Antibody substitutions against an Aphanomyces ACB domain-containing protein

The target was an ACB domain-containing protein from Aphanomyces: MPPLEKDAFEEVVASHLSGWTPATTPSNADKLKLYALFKQGTVGDNKSSRPGVFDVAGRAKWDAWASKKGLTKQAAQEAYVAEIARQKSVYKSKL

The starting antibody Fv was: VH: EVKLVESGGGLVKPGGSLKLSCAASGFTSSAYISSWVRQTADKRLEWVASILSSGIINYSGSVKGRFTISRDIARNILYLQMSSLRSEDTAMYYCARTRVVSGGESYWGQGTLVTVSA VL: DVVVTQTPLSLPVSLGDQASISCRSSQSLLNIYDINLLEWYLQKPGQSPKLLIYKASNRASGVPDRFSGSGSGTDFTLKISRVEAEDLGVYYCFQSLHLPWTFGGGTKLEIK

Co-folded model of the target and the binder:
Amino acid sequence: MPPLEKDAFEEVVASHLSGWTPATTPSNADKLKLYALFKQGTVGDNKSSRPGVFDVAGRAKWDAWASKKGLTKQAAQEAYVAEIARQKSVYKSKL
Amino acid sequence: EVKLVESGGGLVKPGGSLKLSCAASGFTSSAYISSWVRQTADKRLEWVASILSSGIINYSGSVKGRFTISRDIARNILYLQMSSLRSEDTAMYYCARTRVVSGGESYWGQGTLVTVSA
Amino acid sequence: DVVVTQTPLSLPVSLGDQASISCRSSQSLLNIYDINLLEWYLQKPGQSPKLLIYKASNRASGVPDRFSGSGSGTDFTLKISRVEAEDLGVYYCFQSLHLPWTFGGGTKLEIK
């Protein structure tokens, strides 16, 4: 059995951003999970300054990314690919 | 170490066909977006087509329906079958492998010249 | 199609000068993850394009730190802090967010 393709992240990002429209709106928590895994998988641990208290959305994104501290870029990328597949199953696709 | 080599360019009449090849060597990962990009004599660059490692394909509007991107995974070769060629398809054709979201990699060959002239 | 406009078309410099090249996109290049999918390439005479900057501000491996990219959304800048002879050639920006993917028209960096 050939080894599974380990570097699916780039292709999933390209196809997801260009093509998937959920049939129902994903929850904010699920959107933040994708955001966090994407940032951890592309940048690594969050070393940026936390946004000011009036930037509620920015703080939510920052906190979600920070919660992934310690995941390697590869592990976060694999988790992102799995999470996209889970969300496509839960939220389906608009044709 | 990594190398991309295009071939198959040449002189062809309008309405003709050519098949371009791009041989890849030295790559240790298959997780790249493979693309054809062309450069006209005025030095403008135009993205032509891409194929993802998953097999998802996209074409520019200028070539859709006339060009087919394909690959031989085992031999590590990317192809561009060009049909119904026009004078505006005259260009240097580059193949490229890119991974610019998860990393900062973009590899290009030296190009193969396609001239479409009566 | 997303239009990416580079200015200037030609940029004459003296060696050691700072150079600045602008790239403006007709649509935002910021994706839903707050990543700008904007690249800068240099094509030296007789060569294929080579990646300098990806995701607007990240230097590719082996690119000297005198190259810096900045900007977000629709407006982007490439700066060269001290131009050297090997920096001469044509610079292109490229967007890879919106299909079809598009290049800027190029900026020729040349000696005064």
């Amino acid at each position: 059995m050939p080894p599974l393709e380990k570097d699916a992240f780039e292709e999933v990002v390209a196809s997801h951003l260009s093509g998937w429209t959920p049939a129902t709106t994903p929850s904010n928590a699920d959107k933040l999970k994708l955001y966090a895994l994407f940032k951890q998988g592309t940048v690594g641990d969050n070393k940026s300054s936390r946004p000011g208290v009036f930037d509620v959305a920015g703080r939510a994104k920052w906190d979600a990314w920070a919660s992934k501290k310690g995941l390697t870029k590869q592990a976060a990328q694999e988790a992102y690919v799995a999470e996209i597949a889970r969300q496509k199953s839960v939220y389906k696709s608009k044709l | 170490e990594v190398k991309l080599v295009e071939s198959g360019g040449g002189l062809v009449k309008p309405g003709g066909s050519l098949k371009l090849s791009c041989a890849a060597s030295g790559f240790t990962s298959s997780a790249y977006i493979s693309s054809w990009v062309r450069q006209t004599a005025d030095k403008r660059l135009e993205w032509v087509a891409s194929i993802l490692s998953s097999g998802i394909i996209n074409y520019s509007g200028s070539v859709k329906g006339r060009f087919t991107i394909s690959r031989d995974i085992a031999r590590n070769i990317l192809y561009l079958q060009m049909s119904s060629l026009r004078s505006e398809d005259t260009a240097m054709y580059y193949c490229a492998r890119t991974r610019v979201v998860s990393g900062g990699e973009s590899y290009w060959g030296q190009g193969t010249l396609v001239t479409v002239s009566a | 199609d997303v239009v990416v406009t580079q200015t200037p078309l030609s940029l004459p410099v003296s060696l050691g000068d700072q150079a600045s090249i602008s790239c403006r996109s007709s649509q935002s290049l910021l994706n839903i993850y707050d990543i700008n999918l904007l690249e800068w390439y240099l094509q030296k005479p007789g060569q294929s394009p080579k990646l300098l900057i990806y995701k607007a501000s990240n230097r590719a491996s082996g690119v000297p730190d005198r190259f810096s990219g900045s900007g977000s959304g629709t407006d982007f800048t490439l700066k060269i802090s001290r131009v050297e002879a090997e920096d001469l050639g044509v610079y292109y920006c490229f967007q890879s967010l919106h299909l079809p993917w598009t290049f800027g028209g190029g900026t020729k960096l040349e000696i005064k």

All structures and outcomes here were computed rather than measured, so real binding may differ.

The first mutant combined H:A31K and L:D34A, and its predicted binding was greatly reduced. (H: and L: mark the heavy and light chains, each numbered sequentially; residues without a prefix belong to the target.) In the starting design, H:Ala31 rested against Asp7, while L:Asp34 in CDR-L1 hydrogen-bonded to Tyr35 and formed a salt bridge with Lys61. Alanine can do neither of the aspartate's jobs, and lysine may have been too long for the alanine's place. The mutant could not be reliably positioned on the target, so these remained inferences.

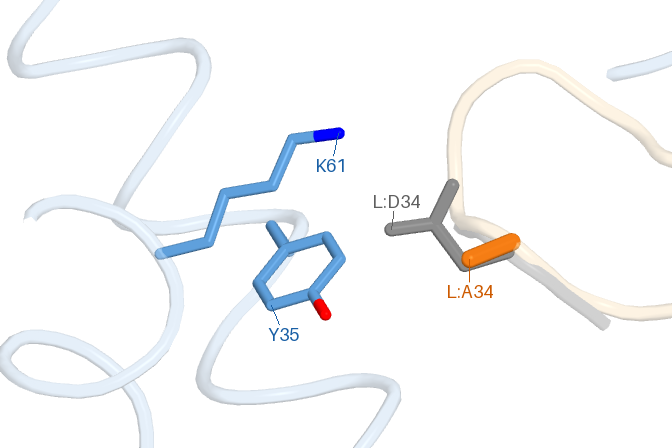
L:D34A laid onto the starting pose near Tyr35 and Lys61, with the old side chain gray, the new one orange and target residues blue. Here and below, any dashes link polar atoms that lie close in one sampled model; the text goes by what most predictions agree on, which may be fewer bonds.

L:Y33A with L:D34Q gave a poorer predicted binder. L:Tyr33 had lain against Leu34, Tyr35, Phe38 and Tyr80, with hydrogen bonds to His16 and Tyr80. An aromatic ring with a polar tip suits such a patch, and alanine probably left it uncovered, while glutamine removed the charge facing Lys61. Again, no dependable pose emerged.

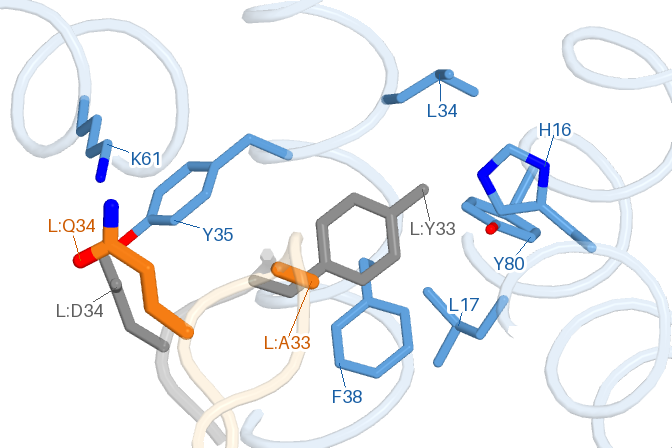
L:Y33A and L:D34Q laid onto the starting pose, with His16, Tyr35, Phe38, Lys61 and Tyr80 among the residues shown.

With H:N58H and L:L99H, predicted affinity increased sharply. H:Asn58 in CDR-H2 had made no consistent contact, whereas the histidine ring packed against Ser18. Position L:99 only grazed Ser18 before and after. L:Tyr33 also picked up Leu17, although H:Val100, H:Val101 and H:Ser102 lost their backbone hydrogen bonds to Glu10. The new Ser18 contact was a plausible source of the gain, but neither substitution was tested alone. This mutant became the parent, the design on which further substitutions were made.

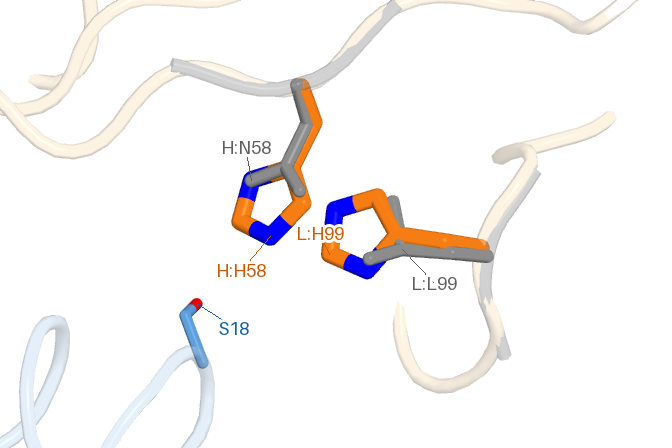
H:N58H and L:L99H beside Ser18, with the old binder laid onto the new pose.

Pairing H:I56V with L:D34N produced a much poorer predicted binder, with no trustworthy pose. H:Ile56 had packed against Ser15, which the shorter valine might not reach. Asparagine kept the shape of L:Asp34 but not its charge, hinting that the salt bridge to Lys61 mattered.

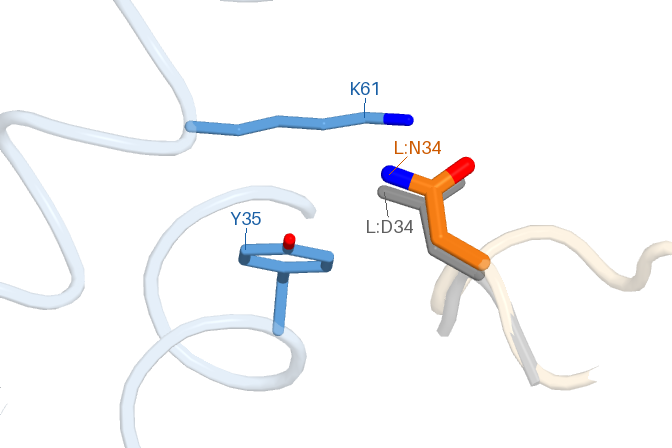
L:D34N laid onto the parent's pose near Tyr35 and Lys61.

The predicted effect of H:S54G and H:I56N was strongly negative. Glycine kept the backbone hydrogen bond to Glu11 but lost the serine's packing there, and asparagine only brushed Ser15. H:His58 also came away from Ser18. The CDR-H3 backbone bonds to Glu10 returned, but apparently could not make up for a looser CDR-H2.

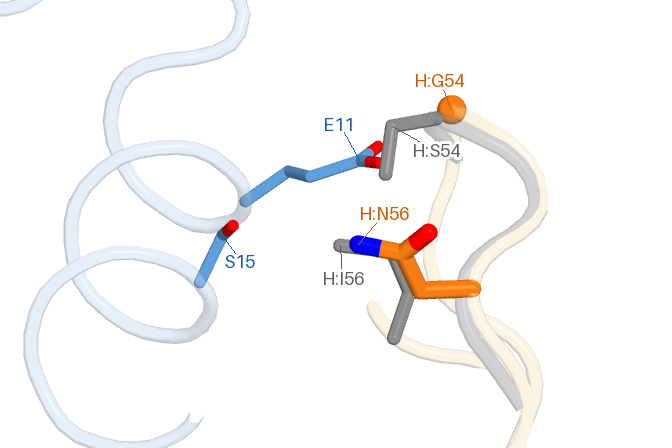
H:I56N and H:S54G near Glu11 and Ser15, with the old binder laid onto the new pose.

When H:S54G was combined with H:S102A, predicted binding was reduced. Glycine again gave up packing on Glu11. Alanine still touched Phe9, but bonded to Glu10 through its backbone in place of the serine hydroxyl. H:Ile33 gained contact with Glu10 and H:Leu52 moved from Ala14 toward Glu11, while H:His58 left Ser18, which may have contributed to the decline.

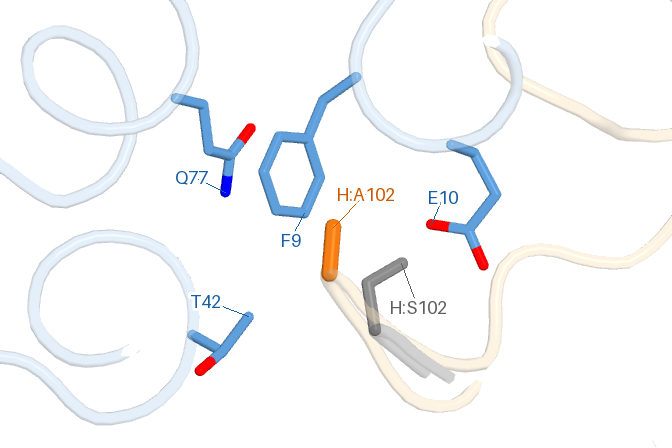
H:S102A with Phe9, Glu10, Thr42 and Gln77.

Predicted affinity decreased with H:S53Q and H:I56V. H:Ser53 had scarcely met Glu11 in the parent, and the glutamine made a backbone hydrogen bond to it, but valine lost hold of Ser15. Packing on Val13, Leu17 and Ser18 disappeared too. New hydrogen bonds to Glu10 and Glu11 seemed a poor trade for that close fit.

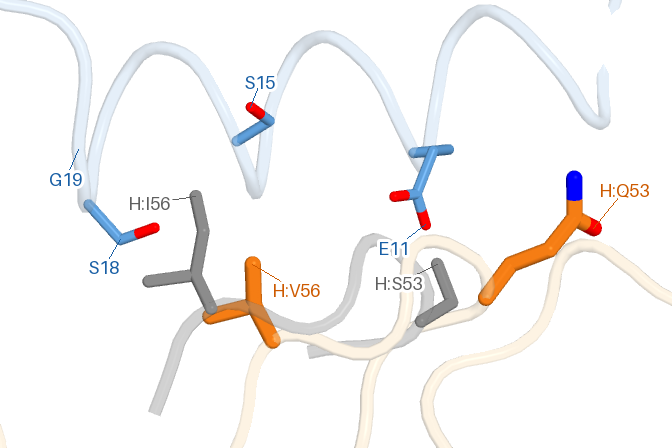
H:S53Q and H:I56V with Glu11, Ser15, Ser18 and Gly19.

The mutant carrying H:L52Y and L:Y33P was a far poorer predicted binder. H:Leu52 had covered Ala14 and Ser15, but the bulkier tyrosine lay against Glu11 instead. Proline retained Leu34, Tyr35 and Phe38, yet lost Leu17 and Tyr80, including the hydrogen bond. The whole pose shifted, separating H:Ile56 from Ser15 and H:His58 from Ser18, and either substitution could have caused this.

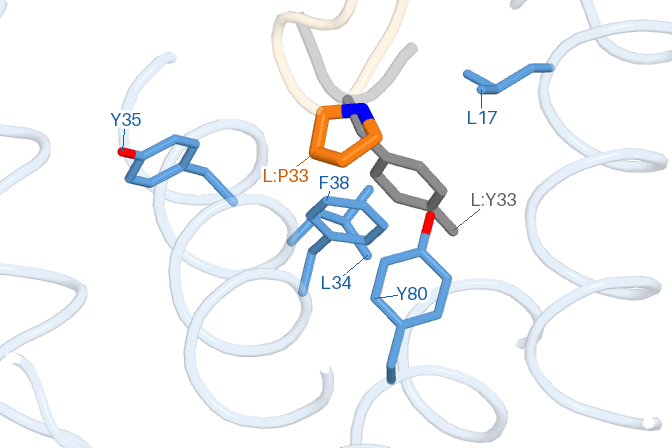
L:Y33P with Leu17, Leu34, Tyr35, Phe38 and Tyr80, with the old binder laid onto the new pose.

L:I32E together with L:L37V improved predicted binding. Glutamate kept the isoleucine's packing on Leu17 and added a hydrogen bond to His16, as suits a side chain with a hydrocarbon stem and a polar end. Neither residue at L:37 made steady contact. H:Val101 and H:Ser102 also regained backbone bonds to Glu10, so the cause of the gain was ambiguous. Both substitutions were carried into the new parent.

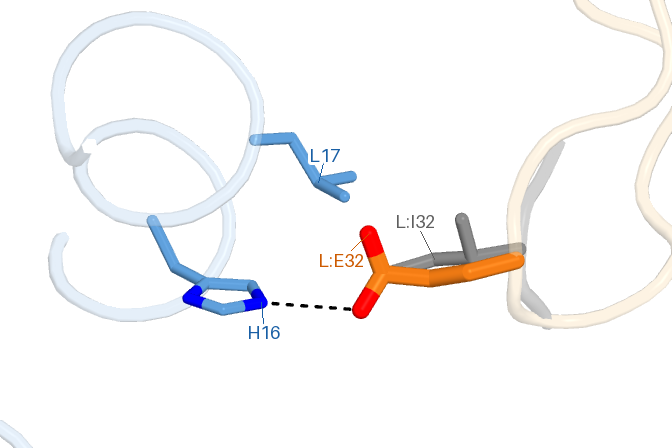
L:I32E beside His16 and Leu17.

Predicted affinity decreased steeply with H:S53Y and H:I56T. Tyrosine packed on Glu11 as the serine had, but threonine lost Ser15 and only skimmed Gly19. H:His58 once more left Ser18. Smaller replacements for H:Ile56 had now repeatedly accompanied a decline, suggesting that its length and hydrophobic bulk helped seat this loop.

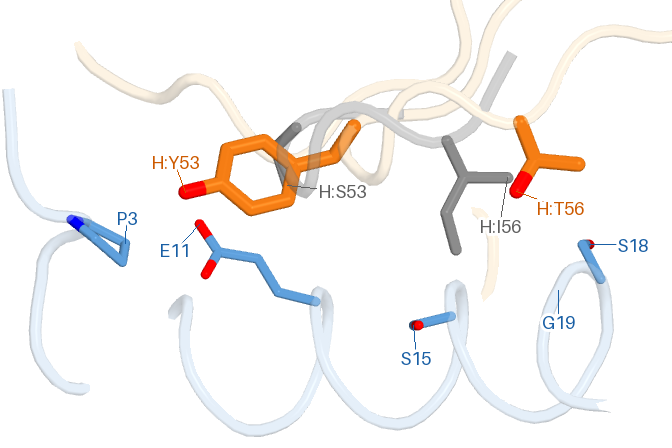
H:S53Y and H:I56T with Pro3, Glu11, Ser15, Ser18 and Gly19.

H:S30N and H:S106N had a positive predicted effect, and this mutant took over as the parent. H:Ser30 in CDR-H1 had lightly touched Asp7 and Glu11, while its replacement had no lasting contact. Position H:106 in CDR-H3 had none before or after. The contacts did not explain the improvement.

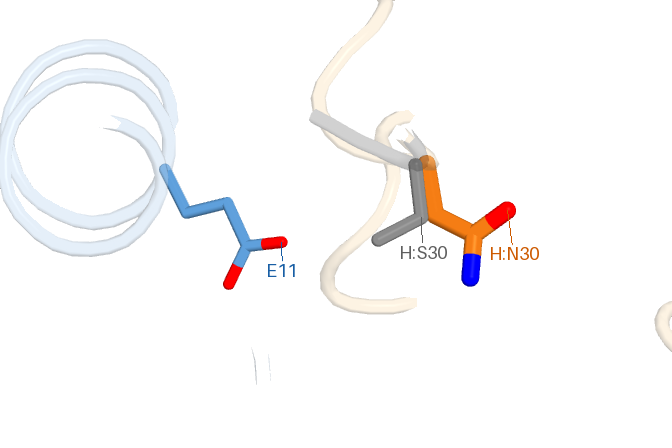
H:S30N near Glu11.

Combining H:S102K and L:D34Y greatly reduced predicted binding. Lysine kept the backbone bond to Glu10 and added a salt bridge with Asp7. Tyrosine packed against Lys61 and hydrogen-bonded to it, but the aspartate's salt bridge and its bond to Tyr35 were gone. CDR-H1 also picked up Leu4 and Glu5, while H:Ser29 lost Asp7 and H:Ala31 lost Glu11. The new interactions were probably worth less than those they displaced.

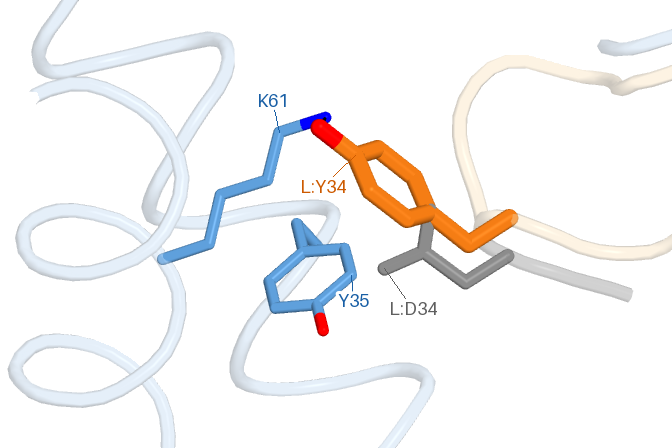
L:D34Y with Tyr35 and Lys61.

With the reversion L:E32I and the substitution L:L97Q, predicted binding was essentially unchanged, and the parent was kept. Isoleucine still packed on Leu17 but could not bond to His16, and position L:97 had no steady contact with either side chain. Unless the glutamine compensated indirectly, the His16 bond was dispensable, which cautioned against crediting it for the earlier gain.

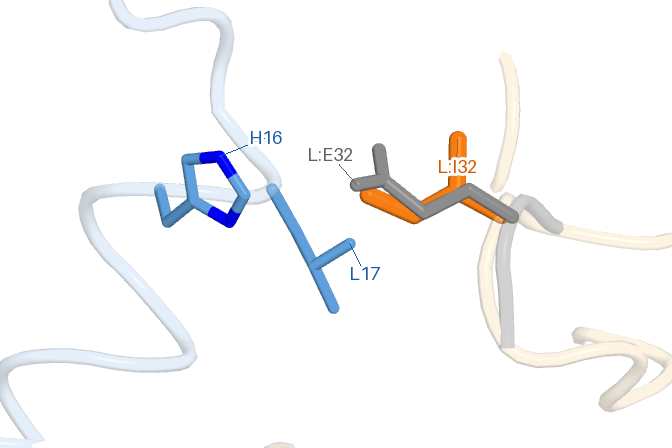
L:E32I beside His16 and Leu17.

H:R99Y with L:Y33K made a much poorer predicted binder. H:Arg99 in CDR-H3 had formed a salt bridge with Asp7 and packed on Glu10, and tyrosine offered no positive charge to that acidic patch. Lysine, in turn, put a flexible, charged chain where L:Tyr33 had fitted among aromatic residues. Both looked unfavorable, but the mutant's placement was too uncertain to say more.

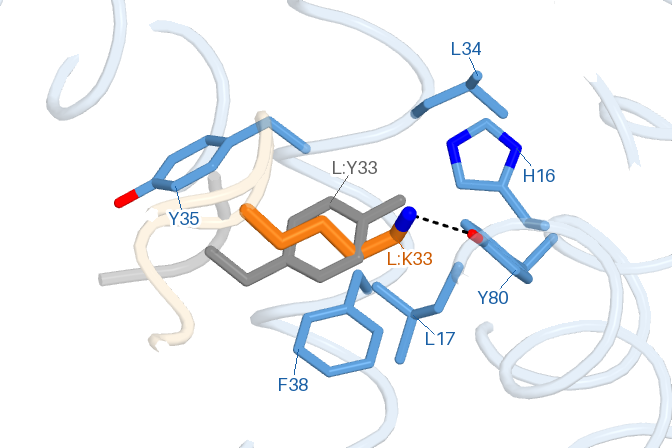
L:Y33K with His16, Leu17, Leu34, Tyr35, Phe38 and Tyr80.

For H:S53Y and L:N31G, the predicted effect was strongly negative. Tyrosine kept the serine's contact with Glu11 and extended to Met1, Pro2 and Pro3. Glycine lost the asparagine's faint touch on Leu17, and the neighboring L:Glu32 lost its packing there. Glycine may have loosened CDR-L1, though H:Tyr53, which had also appeared in an earlier decline, could have shared the blame.

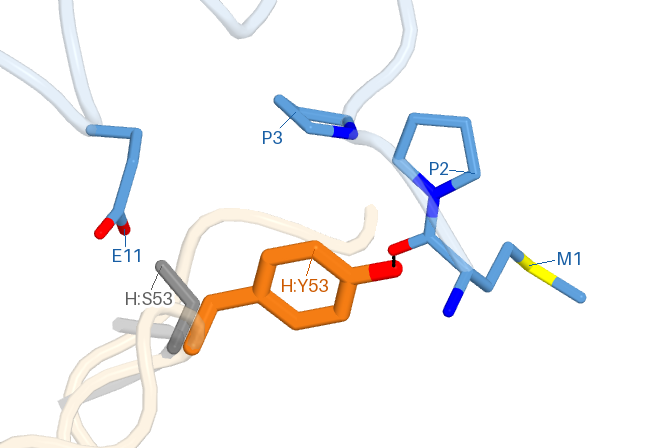
H:S53Y with Met1, Pro2, Pro3 and Glu11.

The best design carried H:S30N, H:N58H, H:S106N, L:I32E, L:L37V and L:L99H. It was a far better predicted binder than the start, with a confidently modelled interface: VH: EVKLVESGGGLVKPGGSLKLSCAASGFTSNAYISSWVRQTADKRLEWVASILSSGIIHYSGSVKGRFTISRDIARNILYLQMSSLRSEDTAMYYCARTRVVSGGENYWGQGTLVTVSA VL: DVVVTQTPLSLPVSLGDQASISCRSSQSLLNEYDINVLEWYLQKPGQSPKLLIYKASNRASGVPDRFSGSGSGTDFTLKISRVEAEDLGVYYCFQSLHHPWTFGGGTKLEIK

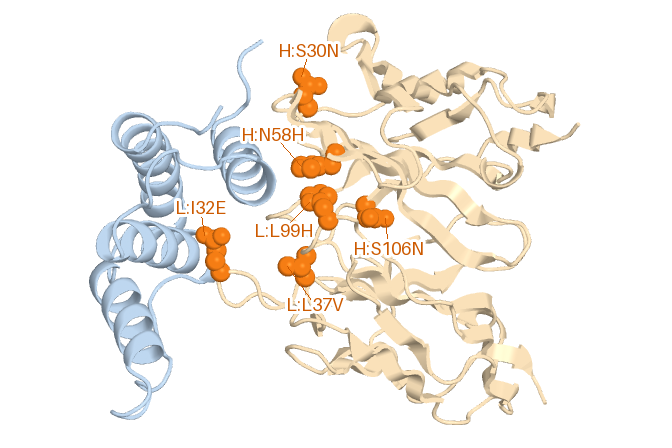
The final complex, with the target pale blue, the binder pale orange and side chains that differ from the start as orange spheres.

Since substitutions always came in pairs, the preferences of single positions were inferred. In the light chain, the predictions favored tyrosine at L:33 against Leu17, Tyr35, Phe38 and Tyr80, and a short acidic side chain at L:34 for Tyr35 and Lys61. Beside them, L:Ile35 covered Phe38, and either glutamate or isoleucine at L:32 covered Leu17.

In the heavy chain, they favored a positive charge at H:99 opposite Asp7, with H:Val100 through H:Ser102 offering their backbone to Glu10. CDR-H2 fared best with small serines at H:53 and H:54 near Glu11, hydrophobic H:Leu52 and H:Ile56 on Ala14 and Ser15, and H:His58 reaching Ser18. They argued against removing the ring at L:33, neutralizing L:34, shrinking H:56, enlarging H:53 or placing glycine at H:54, and against accepting extra hydrogen bonds at the cost of packing from Ser15 to Ser18.